# Fitting a Minibinder to a Charged Sheet

How can a helix settle against a protein surface where hydrophobic side chains lie among charged ones? Covering the hydrophobic groups releases water, but burying a charge is costly unless it finds a partner. That was the problem posed by our target, an unannotated protein from unclassified Lentimonas, or possibly one domain of it.

Target sequence: MILEPGETIFVASRRNFESDQRRHFVGTVERCTETTVRAIGYVFMMNLNKRFEKKPEKRTQIFSLIDSRIIINVLPSGASLDHIEYISQANRLYLCDGQDFIYDINEFRTG

Starting minibinder, 72 residues in three helices: SIAEILDEFLEEVNSIMDSLADKDPKLADEIGDYTDDFDEFLEKNNITDPEELEKLISQFLEFLKKLVKAAQ

Predicted starting complex, target first:
């Protein structure tokens, strides 16, 4: 998969230990090399009630493209990144932008 | 493995940038730029020895931590 600047990505990391906090990242690619991607967006952290909470500050993150501990999905175009939120409906977890964008992330609901 | 070393490195860089997101976002962006330059250095010099990679990463992370401390 080739990532391009301007693409929107969803990132999940595998837990190495039971005590590791689960987190997701949703953002727009700023730069990409063969080995890394730099993106800007929002972090979601799992709370004590086993639900993801969006952290309010926009964040820069850099991820490895050569490690299987990182799962990167390229999202369909058109999402309003600043309005990205998680919604539970029908016992499934979705990433939504408050308008027409919806993406099923239920396979990552536990991390 | 080289891949595991790089993943752990980037997790630490992300943690450093996360700690600055609300207090000093300009420094967080600068750290991103330094990290991009460091990644390019590793690639151009074809660093393939895990021990050498860990040494270079340790030196770079120490530099980042000094930058953060100096900005406080």

The binder's first helix lay along target residues Thr60 to Ser64, while its second faced the target's Arg31 and Arg38. A script chose the changes, applying each set to the running best. All structures and shifts in binding were computed, and none was checked by experiment.

## 1. Gly32Ser and Asp33Leu

In the binder's second helix, Gly32 grazed target Arg38 and Ile62, while Asp33 formed salt bridges with target Arg31 and Arg38. With serine and leucine in their places, the design was a poorer predicted binder, and the start remained the running best. No reliable bound arrangement emerged. Removing a carboxylate beside arginines may have hurt, although the serine could share the blame.

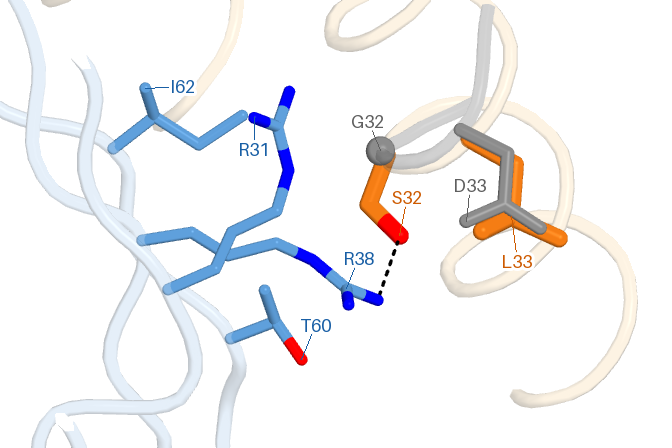
Gly32Ser and Asp33Leu beside target Arg31, Arg38, Thr60 and Ile62, with old side chains gray, new ones orange and target residues blue. Dashes in these pictures mark polar contacts in a single prediction; the text goes by what most predictions agree on, which may be fewer bonds.

## 2. Leu10Phe and Asp36Glu

Leu10, in the first helix, rested on target Ile62, Phe63 and Ser64, and Asp36, in the second, paired with target Arg31 and Arg38. Predicted binding was about the same, so neither change was kept. Phe10 traded target Phe63 for Thr36, while Glu36 retained the salt bridges and reached target Thr33. Each replacement probably preserved enough of the original chemistry.

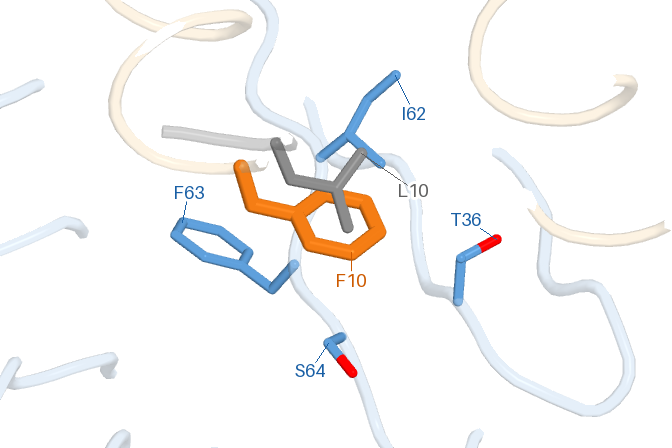
Leu10Phe with target Thr36, Ile62, Phe63 and Ser64.

## 3. Ala3Gln and Asp33Pro

Ala3, early in the first helix, brushed target Ile66 and Asp67, while Asp33 bridged target Arg31 and Arg38. This pair gave a far poorer predicted binder and was dropped. The design could not be placed with confidence. Proline, which removes the charge and disrupts helices, was the likelier culprit, but it was not tested alone.

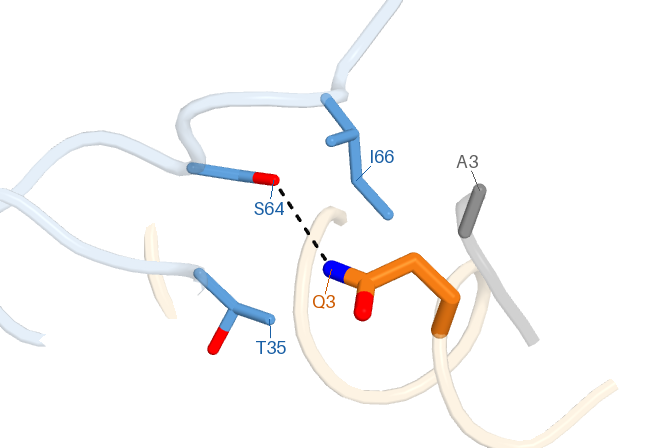
Ala3Gln near target Thr35, Ser64 and Ile66.

## 4. Glu4Arg

Glu4 sat in the first helix without any lasting target contact. Arginine there made a better predicted binder, which became the running best. Its only notable target neighbor was Arg69, a like charge, so the contacts did not explain the gain.

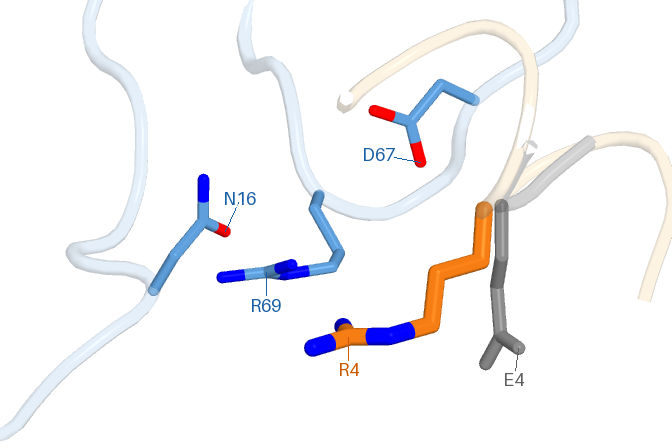
Glu4Arg with target Asn16, Asp67 and Arg69.

## 5. Ala28Val and Asp36Val

Along the second helix, Ala28 had no regular partner, whereas Asp36 lay against target Arg31 and formed salt bridges with it and Arg38. The result was a better predicted binder, and both valines were carried forward.

Val28 skimmed target Thr60, and Val36 packed against target Arg31 and Arg38. Binder Asp37 and Glu40 now paired with Arg31, with Glu40 also touching target Thr33. Arginine has a hydrocarbon stem beneath its charged tip, so valine may have covered the stems while nearby acids satisfied the charge. Neither change was isolated.

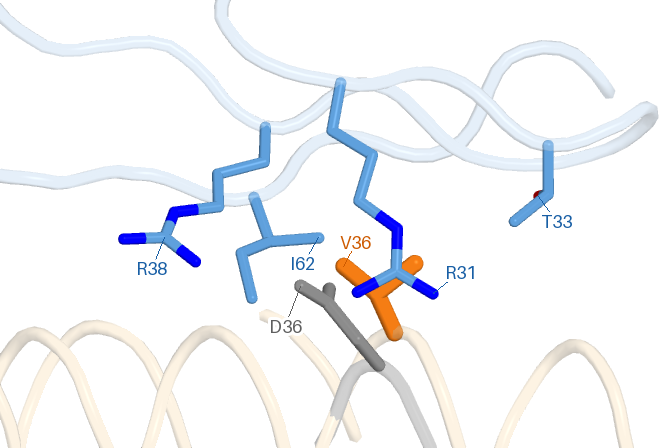
Asp36Val among target Arg31, Thr33, Arg38 and Ile62.

## 6. Asp7Glu and Leu10Val

In the first helix, Asp7 paired with target Arg69 while touching the like-charged Asp67, and Leu10 covered target Ile62 through Ser64. The design was a much poorer predicted binder and was set aside. Glu7 kept the aspartate's partners, but Val10 reached only Ile62. That lost packing probably outweighed gains elsewhere, including a salt bridge from binder Glu11 to target Arg69.

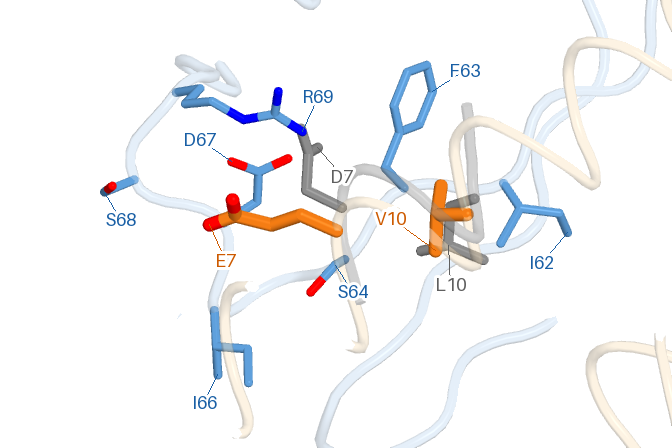
Asp7Glu and Leu10Val with target Ile62, Phe63, Ser64, Asp67 and Arg69.

## 7. Asp7Asn and Asp33Lys

Both aspartates had salt bridges to the target, Asp7 with Arg69 and Asp33 with Arg31 and Arg38. Replacing them yielded a far poorer predicted binder, leaving the running best in place. Asn7 hydrogen-bonded to target Asp67, Lys33 scarcely met Arg38, and the original bridges were gone. Putting a positive charge beside arginines was a plausible part of the cost.

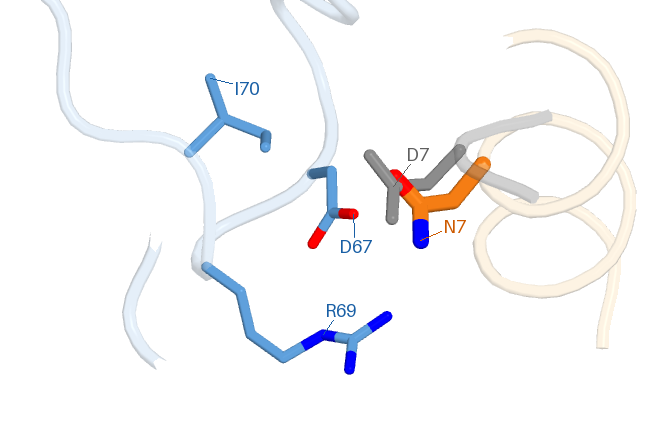
Asp7Asn beside target Asp67, Arg69 and Ile70.

## 8. Ala3Val

In the running best, Ala3 leaned on target Ile66. Valine gave a comparable predicted binder and was not adopted. It touched target Asp67 instead, apparently exchanging one modest loop contact for another.

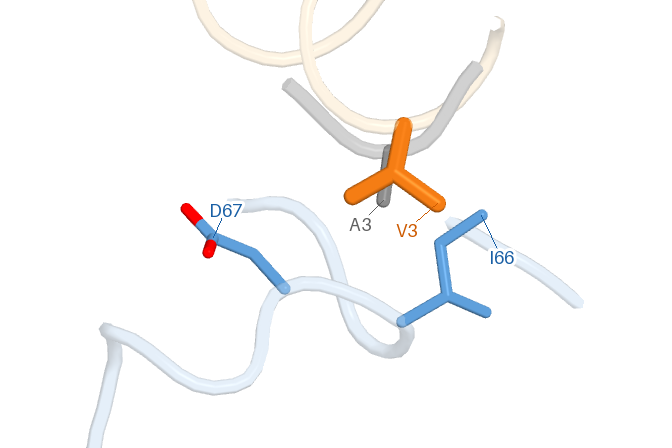
Ala3Val with target Ile66 and Asp67.

## 9. Leu10Ile

Leu10, seated on target Ile62, Phe63 and Ser64, was exchanged for its isomer. That alone produced a far poorer predicted binder, so leucine stayed. There was no dependable bound structure to inspect. Isoleucine and valine branch next to the backbone, whereas leucine and phenylalanine branch farther out, which may have suited both the helix and the reach to this strand.

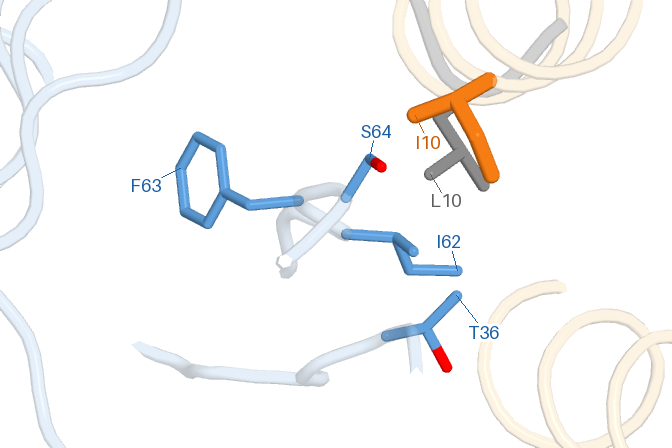
Leu10Ile with target Thr36, Ile62, Phe63 and Ser64.

## 10. Ser15Asp and Gln59Gly

Neither Ser15, in the binder's first helix, nor Gln59, in its third, steadily touched the target. Together the changes made a better predicted binder and the new running best. The new residues had no lasting target partners either, which left the improvement unexplained.

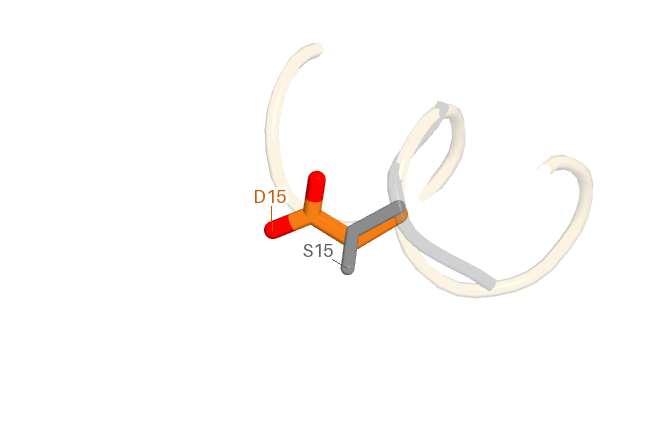
Ser15Asp, with no target residue near enough to draw.

## 11. Glu11Ser and Glu43Ala

Glu11, in the first helix, formed a salt bridge with target Arg15. Glu43, in the second, hydrogen-bonded to target Thr33 and Thr35 and to the backbone of Glu34 and Thr35. This was a much poorer predicted binder, and it was discarded.

Neither new residue engaged the target, and binder Asp29 and Val36 lost their hold on target Arg38. The glutamates may have steadied the wider interface, though their contributions could not be separated.

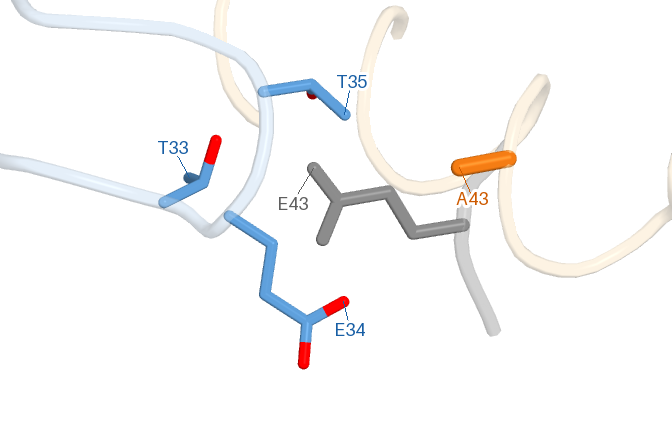
Glu43Ala beside target Thr33, Glu34 and Thr35.

## 12. Val13Ile and Asn14Ala

Midway along the first helix, Val13 lightly touched target Ile62, while Asn14 lay on target Gln61 and hydrogen-bonded to the Ile62 backbone. A far poorer predicted binder resulted, and both changes were dropped. Its placement was uncertain. Alanine's side chain cannot hydrogen-bond, so an anchor to the strand was probably lost, although the bulkier Ile13 could also have interfered.

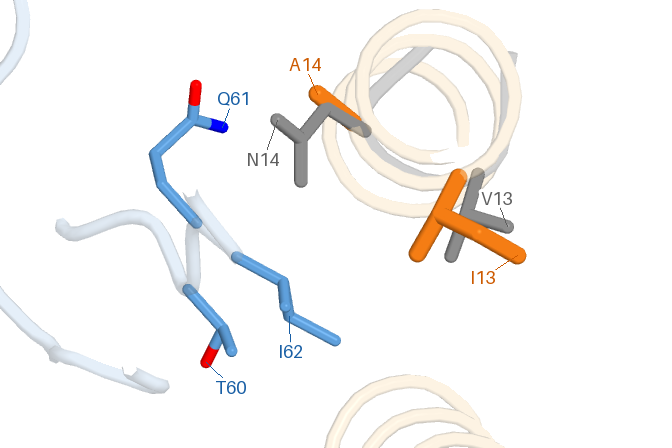
Asn14Ala and Val13Ile, laid onto the earlier design's pose, with target Thr60, Gln61 and Ile62.

## 13. Glu11Gly and Asp29Glu

Glu11 paired with target Arg15, and Asp29, in the second helix, with target Arg38. The design proved a much poorer predicted binder and went no further. Neither replacement held a target contact. Glycine may have loosened the helix, and the longer glutamate may have put its charge out of position.

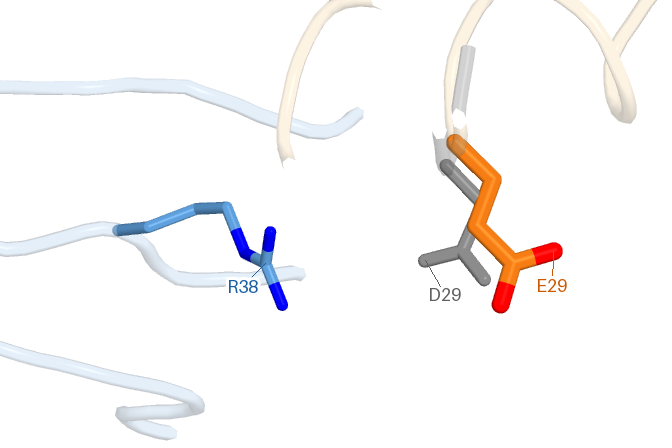
Asp29Glu with target Arg38.

## 14. Glu11Arg and Asp29Phe

The same partners of target Arg15 and Arg38 now became basic and aromatic, respectively. The running best stood, since this was a far poorer predicted binder. Arg11 sat near the positive target Arg69, and Phe29 only grazed target Glu30 and Arg38. Lost salt bridges and added repulsion offered a likely explanation.

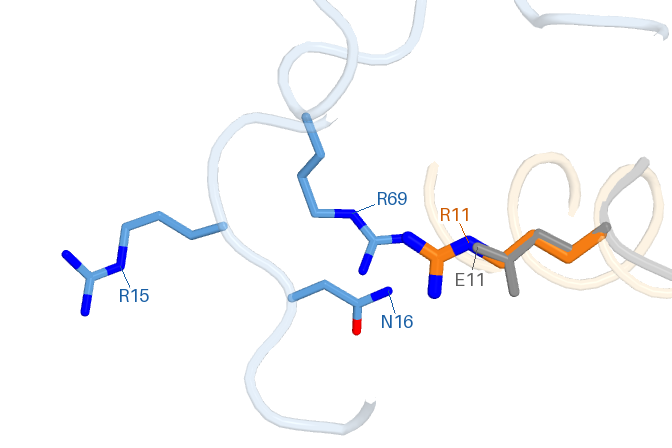
Glu11Arg near target Arg15, Asn16 and Arg69.

## 15. Leu10Ile and Asp22Ala

Leu10 spanned target Ile62 through Ser64, while Asp22, farther along the first helix, pressed against the like-charged target Glu57. The combination was a much poorer predicted binder and was not retained. Ala22 still touched Glu57, without the repulsion, but Ile10 reached only Ile62, as valine had. Given its earlier effect alone, isoleucine was probably responsible.

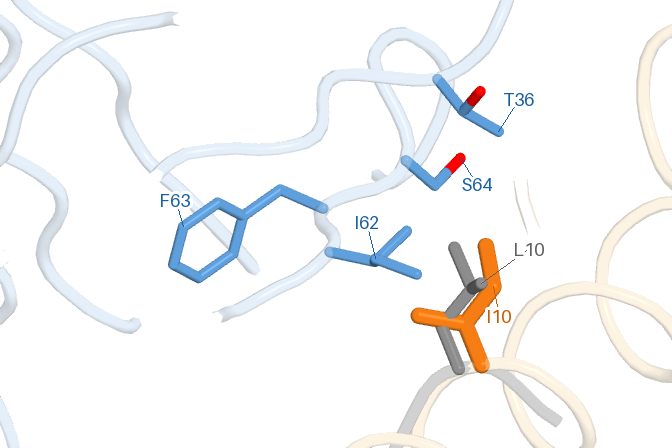
Leu10Ile beside target Thr36, Ile62, Phe63 and Ser64.

## 16. Asp7Phe and Asp39Val

Asp7 still paired with target Arg69 beside Asp67. Asp39, in the second helix, hydrogen-bonded to target Thr33 and Thr35 and touched Thr36. The changes gave a better predicted binder, which took over as the running best.

Phe7 lay across target Asp67, Arg69 and Ile70, Val39 rested on target Thr33 and Thr36, and binder Leu6 also reached Thr36. Broader packing and relief of repulsion may have repaid the lost polar bonds, but the credit belonged to the pair.

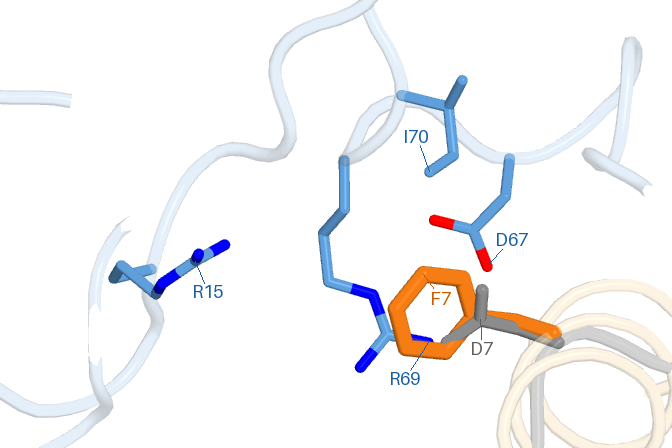
Asp7Phe with target Arg15, Asp67, Arg69 and Ile70.

## 17. Glu11Asp and Pro50Asp

By now Glu11 had no persistent target contact, and neither did Pro50 in the third helix. Predicted binding was essentially unchanged, and the running best was kept. Neither aspartate found a target partner, which suggested that position 11 mattered little in this setting, at least while it stayed acidic.

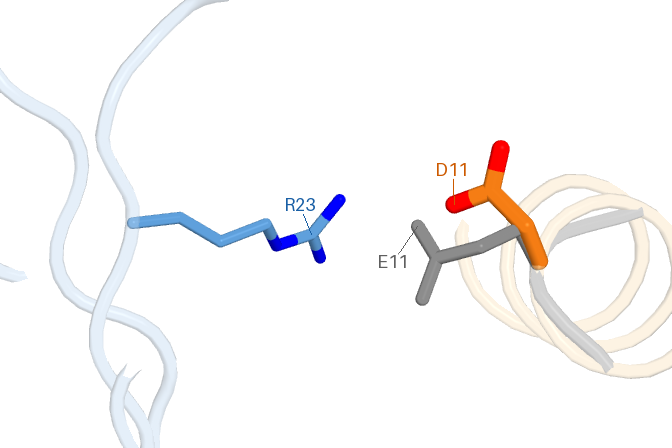
Glu11Asp near target Arg23.

## 18. Phe9Met and Leu53Arg

Phe9, in the first helix, and Leu53, in the third, both lacked regular target partners. The design was a similar predicted binder and was not carried forward. The replacements also stayed off the interface, probably explaining the tolerance, though binder Glu43 stopped packing against target Thr35.

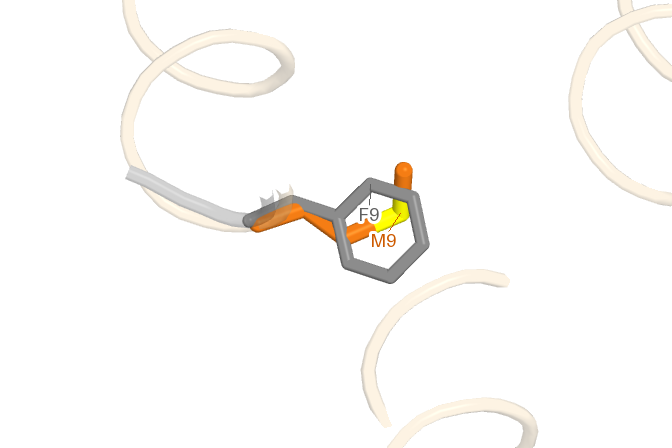
Phe9Met, with no target residue close enough to show.

## What this target wants from a binder

The overall best was design 16, a far better predicted binder than the start, with a confidently modelled interface. It carried Glu4Arg, Asp7Phe, Ser15Asp, Ala28Val, Asp36Val, Asp39Val and Gln59Gly.

Final sequence: SIARILFEFLEEVNDIMDSLADKDPKLVDEIGDYTVDFVEFLEKNNITDPEELEKLISGFLEFLKKLVKAAQ

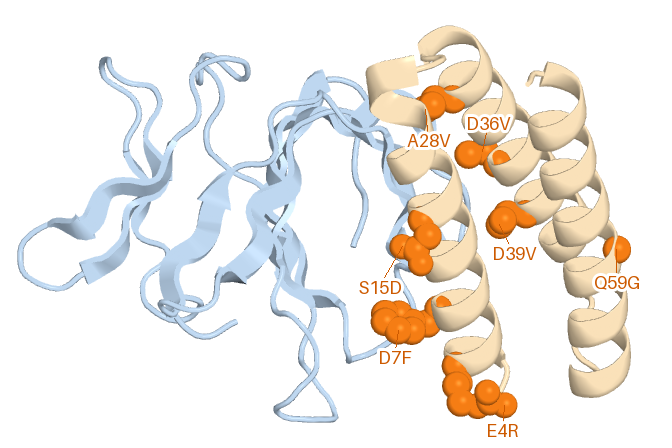
The whole final complex, with the target pale blue, the binder pale orange and side chains that differ from the start as orange spheres.

On the binder's first helix, the predictions favored leucine at position 10 against target Ile62 through Ser64, with phenylalanine tolerated in a paired change. Binder Asn14 bonded to that strand's backbone, Met17 covered target Thr60 and Ile62, and Asp18 paired with target Arg59.

On the second helix, they favored aspartates at 29 and 33 for target Arg38, acids at 37 and 40 for target Arg31, and glutamate at 43 for the target's Thr33 to Thr35 loop. Hydrophobic packing was favored at binder positions 7, 36 and 39, with phenylalanine at the first and valine at the others, though each arrived with a second change.

The clearest thing to avoid was branching next to the backbone at position 10. Paired changes also argued against removing Asn14 or Glu43, replacing Asp29 or Asp33, or giving up the acid at position 11. Overall, the predictions favored well-fitted hydrophobic side chains bordered by acids within reach of the target's arginines.